Mutating a nanobody against a Burkholderiaceae GMC oxidoreductase

The surface this nanobody covered, on a GMC oxidoreductase from Burkholderiaceae, consisted mainly of two helical stretches and the loops after them, with leucines and a tyrosine set among polar and charged side chains.

Our target: MVQVMYLGVEGVLFENRPTNVRFQRPQLGTLHLKPLPLLTTISRLIAGQPDLSVVLNSRLIADYGYRSIINMLPEPIARNTIGATIPGNRVHRRDATTSRADLLRADIRRRCPNHLVIVDASSYAIPYEYLPMAVHVNTVHPRATAAFADRILNLLYATAEMNDSETGLSA

Our starting nanobody: QLQLVESGGGLVQAGGSMRLSCAASGSIDVYLMGWHRQAPGKQRELVAAIVASHTNYDDSVKGRFTISRDNTKNTVYLQMNSLKVEDTAVYYCARLRIRSGRADYWGQGTQVTVSS

Folding the sequences together gives this model.
Amino acid sequence: MVQVMYLGVEGVLFENRPTNVRFQRPQLGTLHLKPLPLLTTISRLIAGQPDLSVVLNSRLIADYGYRSIINMLPEPIARNTIGATIPGNRVHRRDATTSRADLLRADIRRRCPNHLVIVDASSYAIPYEYLPMAVHVNTVHPRATAAFADRILNLLYATAEMNDSETGLSA
Amino acid sequence: QLQLVESGGGLVQAGGSMRLSCAASGSIDVYLMGWHRQAPGKQRELVAAIVASHTNYDDSVKGRFTISRDNTKNTVYLQMNSLKVEDTAVYYCARLRIRSGRADYWGQGTQVTVSS
């Protein structure tokens, strides 16, 4: 049973850039993003779930490329990441204007996960039909990290695969 | 590397109560934690597990045992009430994988003996 976390980057793992900075052209090789408190929490969460697949949903993939974004992630997140919803920056210009929600829908159709959880800071990135499977990270305050982690864990536990011999499990 | 240390075991009369503690060397807030037990000559079996707001119990202990955690103390508890002789076992704390329930880390165990 394949379980996928669709993981946002801006506003979840790293600070979302101010709007005025976003209208400036980004410089390749100068990516400097401040980590958010949820970064280490999500990294530890994923480290405890070695069979969880991660798919990134972030505009940064289009700007800087998949490998560049992976290289700045903590090892547990990078290790479990199997791809991104956004094609690389060498695809057609039309793909660059597709909404993150539509890119996520397309990825879900392509991957056909048995279960999914969506974690994103933008409500516009979360398709409405998947709201019950989503955690909207609407604050960066450190005190909220425990609540977001609990919501992610509750969704992961609800979708967990059940083995025929759960009562007989051993080390 | 996570280390888990159980305490609180000992001898108790049937019908009695006992509380086990499992102190972790690091944060446990984002992990599935559980208690297993192994009676003499039997296989180790899952007794109770906790993650976030979810708890799960083996049918043999449901209603008598309560798993809980205090994330600020990195500690998991097992409150055992209405103890029976059949509850006699070594009790192990573990960190578990959500999907399989398999343990990644074990404690050393604490003996619980229930006398009639």

None of these binders was made or assayed, so every structure and outcome is a prediction. Numbering is sequential along each chain, with no antibody scheme.

At the outset, the binder's CDR1 met the first helix: Asp29 formed a salt bridge with target Arg44, Tyr31 hydrogen-bonded to that arginine's backbone, and Val30 lay against it. In CDR2, residues 51 to 54 covered target Asp150, Leu153, Asn154 and Tyr157. Ile98 of CDR3 bridged the two regions. Each mutant was built on the best design so far, the incumbent.

Mutant 1. Asn56 to Val, in CDR2, was predicted to underperform the incumbent by a wide margin. The asparagine had only grazed target Tyr157, yet with valine no reliable binding arrangement emerged. So faint a contact did not explain so large a loss.

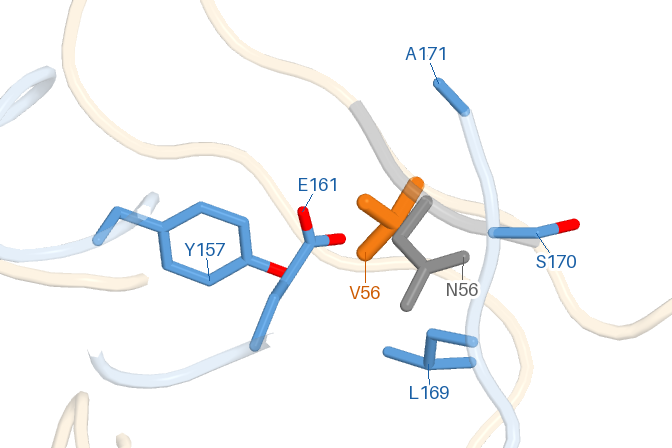
Asn56 to Val near target Tyr157 and Leu169, with the old side chain gray, the new one orange and target residues blue. Each close-up shows one of several predicted models, with close polar atoms joined by dashes; only those that persist from model to model count as bonds in the text.

Mutant 2. After Ser27 to Arg, in CDR1, the modelled interface was far less stable. Serine had sat at the fringe of target Arg44, and the mutant could not be placed with confidence. Repulsion between the two arginines was one possible cause.

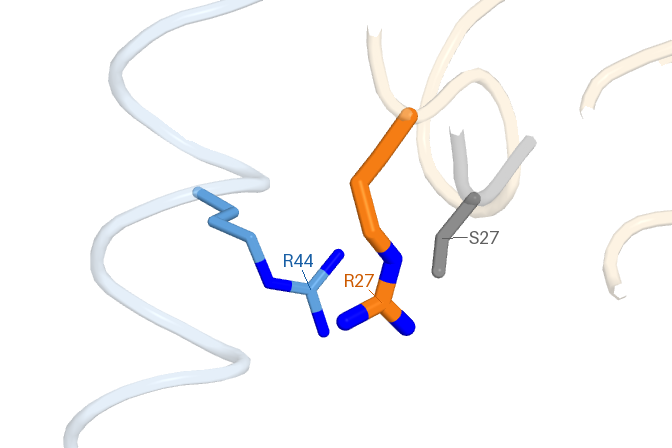
Ser27 to Arg, shown with target Arg44.

Mutant 3. With Ala49 to Leu, in CDR2, the binder was predicted to grip the target better. Alanine had made no lasting contact, whereas leucine reached target Tyr157 and Leu169, probably burying more hydrophobic surface. This became the incumbent.

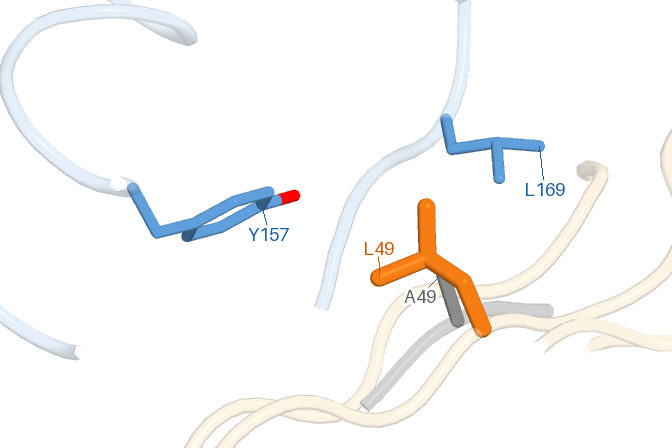
Ala49 to Leu beside target Tyr157 and Leu169.

Mutant 4. Leu32 to Gln in CDR1, together with Ile98 to Leu in CDR3, was likely a wash for predicted binding. Position 32 gained a contact with target Tyr157. Leu98 kept isoleucine's packing partners and added target Gln3 and Leu52, but lost the backbone hydrogen bond to Gln49. The binder shifted, and its Tyr31 released target Arg44. Gains and losses may have cancelled, and neither mutation was kept.

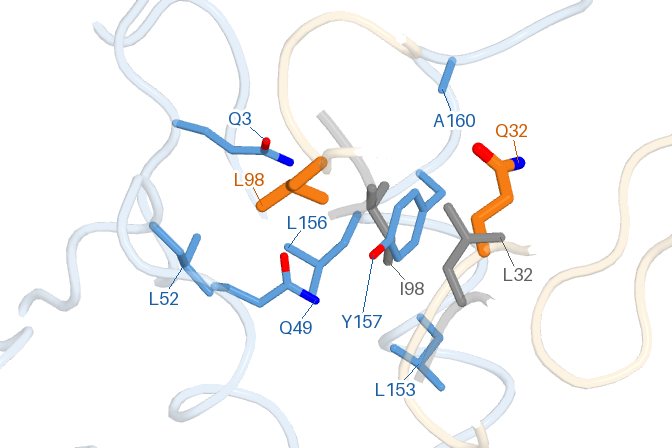
Leu32 to Gln and Ile98 to Leu, with target Gln3, Gln49, Leu52, Leu156 and Tyr157.

Mutant 5. The Val30 to Lys variant lost a great deal of predicted affinity. This CDR1 valine had rested against target Arg44 and Leu45, and lysine left the binder without a convincing placement. A long, positive side chain presumably fitted poorly beside a leucine and another positive charge.

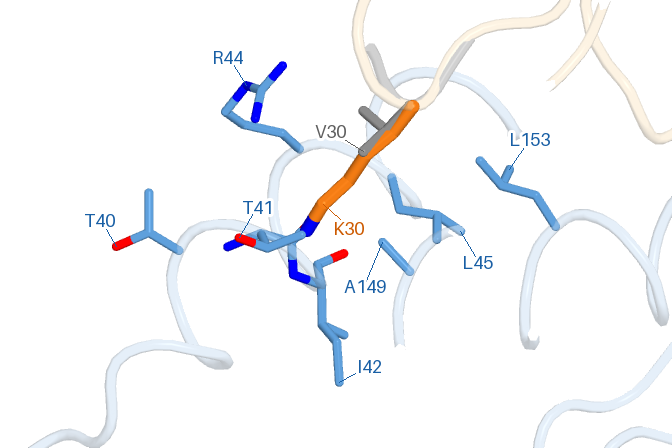
Val30 to Lys, overlaid on the earlier design's pose, near target Arg44, Leu45 and Leu153.

Mutant 6. The variant combining Ile28 to Glu in CDR1 with Ser53 to Thr in CDR2 was computed to be a much weaker binder than the incumbent. Ile28 had brushed target Arg44, and Ser53 had hydrogen-bonded to target Asn154. No dependable complex emerged afterward. Threonine's extra methyl may have crowded that bond, but either mutation could have been responsible.

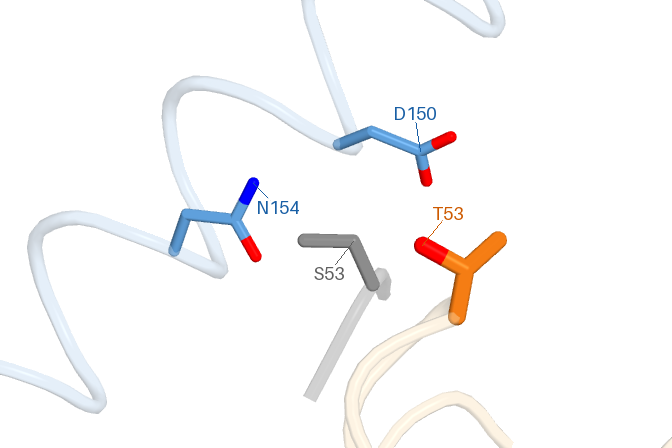
Ser53 to Thr, overlaid on the earlier design's pose, with target Asp150 and Asn154.

Mutant 7. Asp58 to Trp in CDR2, paired with Leu96 to Gln in CDR3, was predicted to outperform the incumbent. Position 58 traded a glancing contact with target Leu169 for one with Gly168, while position 96 stayed at the edge of target Gln49. Elsewhere, binder Val30 picked up target Leu153. These small changes singled out neither mutation, and both were carried forward.

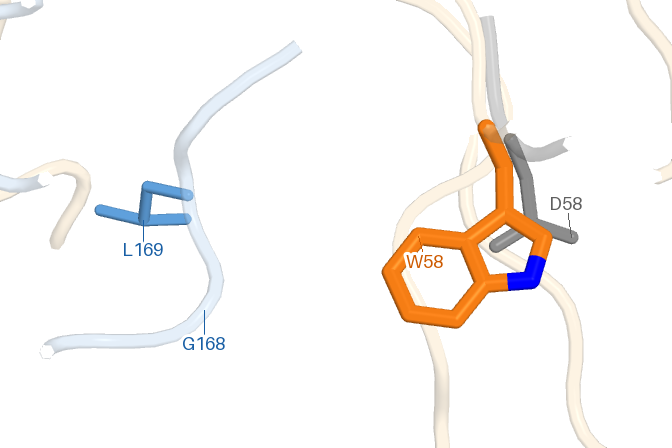
Asp58 to Trp near target Gly168 and Leu169.

Mutant 8. After Ile98 to Phe, the computed interface was much less stable. Isoleucine had nestled against target Gln49, Leu156 and Tyr157, with a backbone hydrogen bond to Gln49. Phenylalanine met only target Asp51, and the displaced binder lost hydrogen bonds from its Tyr31 and Asn56. The ring was probably too bulky for a site that had accommodated leucine.

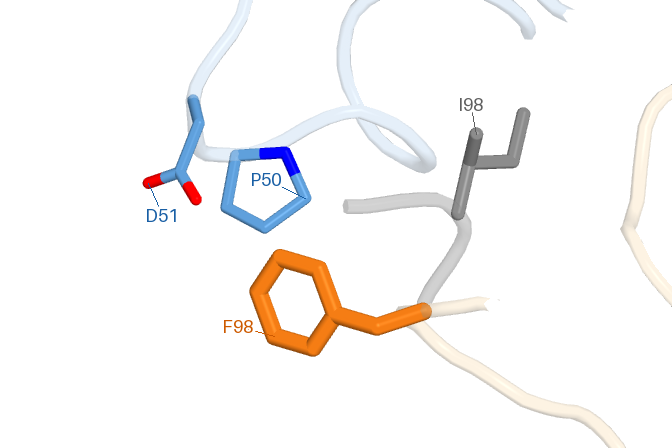
Ile98 to Phe, with the old binder overlaid on the new pose, near target Pro50 and Asp51.

Mutant 9. With Arg99 to Met, in CDR3, the binder was expected to hold the target more tightly. Arginine had lain against target Met1 and Gln3, and methionine kept only Gln3. The contacts alone did not explain the gain, though an uncharged side chain may have been easier to shield from water. Met99 joined the incumbent.

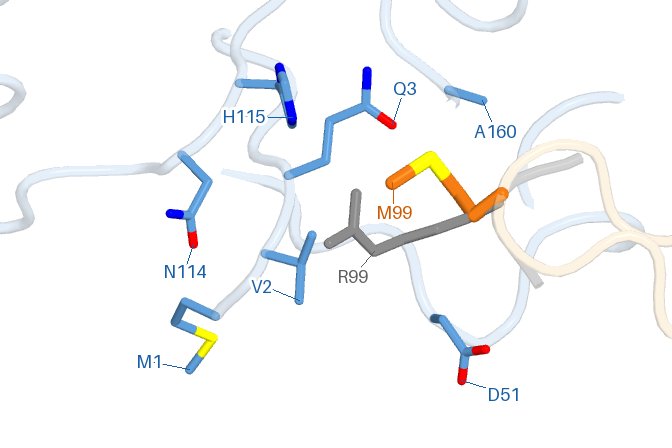
Arg99 to Met among target residues including Met1, Gln3 and Asp51.

Mutant 10. Gly101 to Tyr, in CDR3, was a predicted setback. Glycine had made no steady contact, and tyrosine merely skimmed target Glu161. The binder moved, gaining contacts with target Leu169 and Tyr157 to no net benefit. Perhaps the loop needed glycine's flexibility.

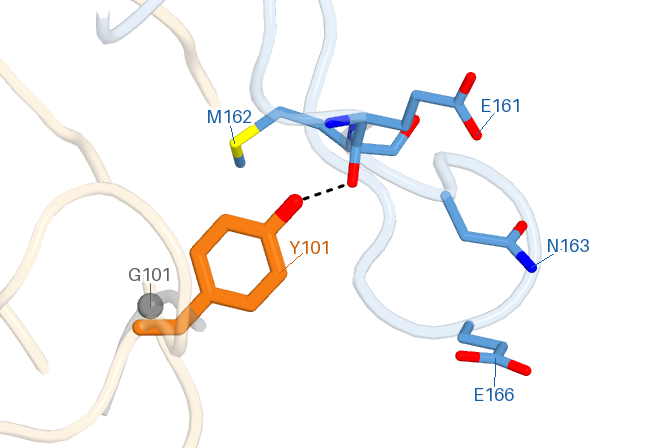
Gly101 to Tyr near target Glu161, Met162, Asn163 and Glu166.

Mutant 11. The Val30 to Tyr variant suffered a steep drop in predicted affinity. Tyrosine kept valine's contacts with target Arg44 and Leu45 and also reached Thr41, Ala149 and Leu153. But the binder shifted, its Tyr31 losing the hydrogen bond to target Arg44 and its Ile98 the one to Gln49. As with lysine, the side chain seemed too large for the original fit.

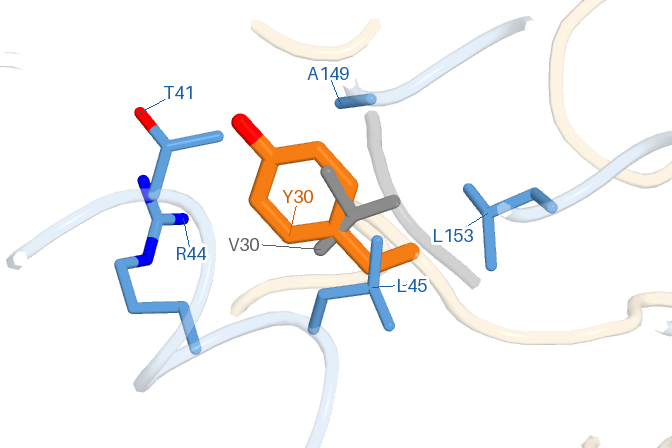
Val30 to Tyr with target Thr41, Arg44, Leu45, Ala149 and Leu153.

Mutant 12. Set against the incumbent, the Arg95 to Tyr variant was modelled as a far weaker binder. This CDR3 arginine had lightly touched target Ala47 and Gly48, while tyrosine found no steady partner. The pose changed and binder Tyr31 again let go of target Arg44, suggesting that Arg95 had supported the interface indirectly.

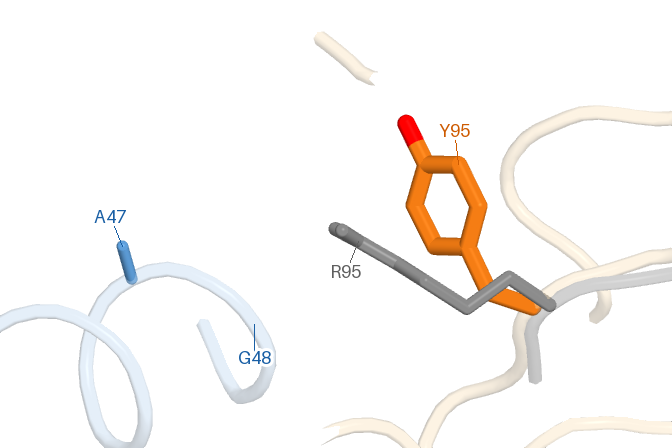
Arg95 to Tyr, shown with target Ala47 and Gly48.

Mutant 13. Gly101 to Glu was predicted to fall far short of the incumbent. Neither residue held a contact with the target, yet the binder moved, picking up target Leu169 and Ser170. Lost flexibility was again a candidate cause, perhaps compounded by repulsion from target Glu166.

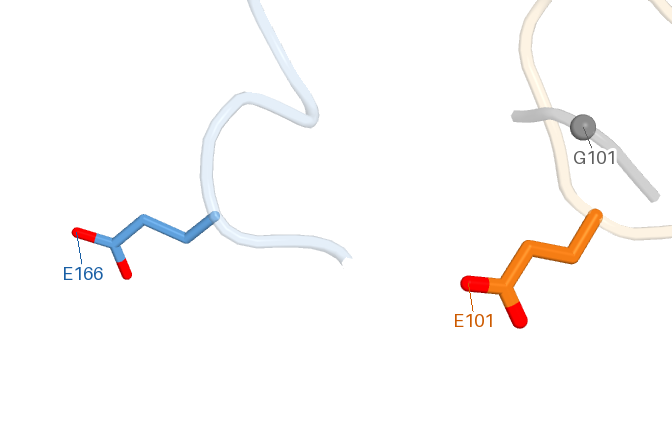
Gly101 to Glu, shown with target Glu166.

Mutant 14. After Asn56 to Tyr, the predicted interface was far less stable. Where asparagine had scarcely met target Tyr157, tyrosine lay against it and against Leu169, Ser170 and Ala171. Binder His54, meanwhile, lost its contact with Tyr157. Since valine had also fared badly, this position apparently preferred a small, polar side chain.

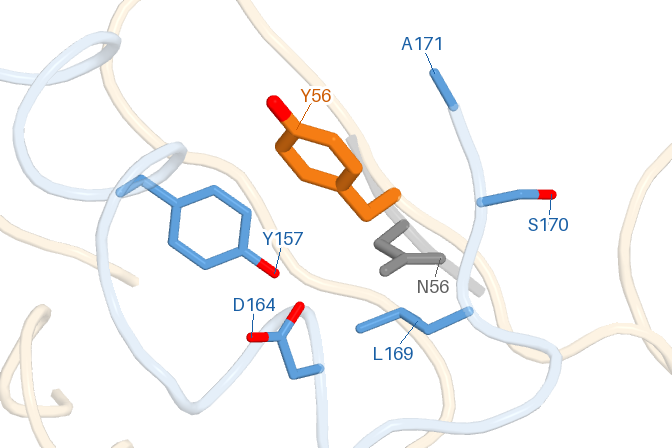
Asn56 to Tyr with target Tyr157, Leu169, Ser170 and Ala171.

Mutant 15. With Gln96 to Glu, the binder was predicted to grip the target less well. Glutamine had no steady contact in the incumbent, and glutamate only just reached target Gln49. The contacts offered little explanation, though the similar shapes pointed to the added charge. Gln96 stayed.

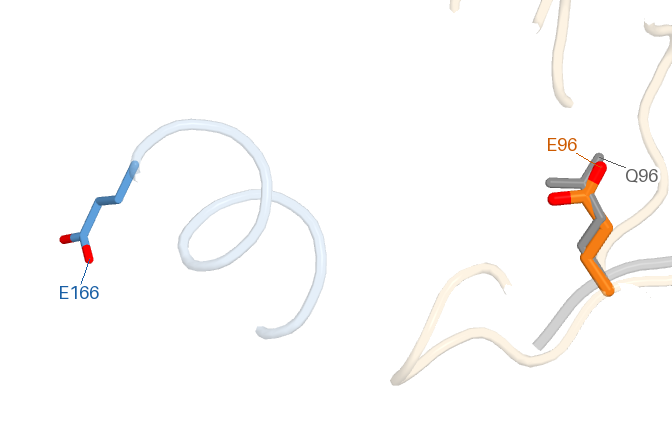
Gln96 to Glu, shown with target Glu166.

That left us with mutant 9 as the best design, carrying Ala49 to Leu, Asp58 to Trp, Leu96 to Gln and Arg99 to Met. It was predicted to bind far better than the start, with a confidently modelled interface.

Its sequence: QLQLVESGGGLVQAGGSMRLSCAASGSIDVYLMGWHRQAPGKQRELVALIVASHTNYWDSVKGRFTISRDNTKNTVYLQMNSLKVEDTAVYYCARQRIMSGRADYWGQGTQVTVSS

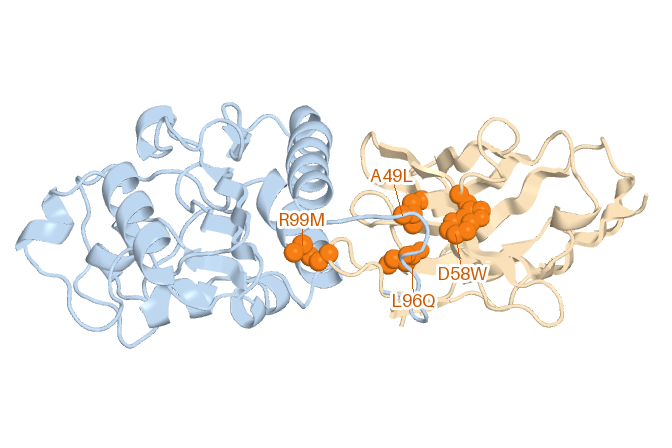
The final complex, with the target pale blue, the binder pale orange and side chains that differ from the start as orange spheres.

So what did this target want? In CDR1, the predictions favored an acidic Asp29 and a hydrogen-bonding Tyr31 at target Arg44, with compact, hydrophobic Val30 against Leu45. In CDR2, they favored small Val51 and Ala52 over target Leu153, Ser53 bonded to Asn154, and the His54 ring against Tyr157. In CDR3, the preferred design paired Arg97 with target Asp51, set aliphatic Ile98 against Gln49, Leu156 and Tyr157, and placed uncharged Met99 by Gln3.

Around that core, the predictions favored binder Leu49, although its contacts did not persist in the final model, and Trp58 and Gln96 as a pair, with the tryptophan ending up against target Asp164. They argued against bulk at binder positions 30 and 98, arginine at 27, glutamate at 96, and the replacements tried for Asn56, Arg95 and Gly101. Extra contacts brought no predicted gain when they came with a shift in the binder's pose.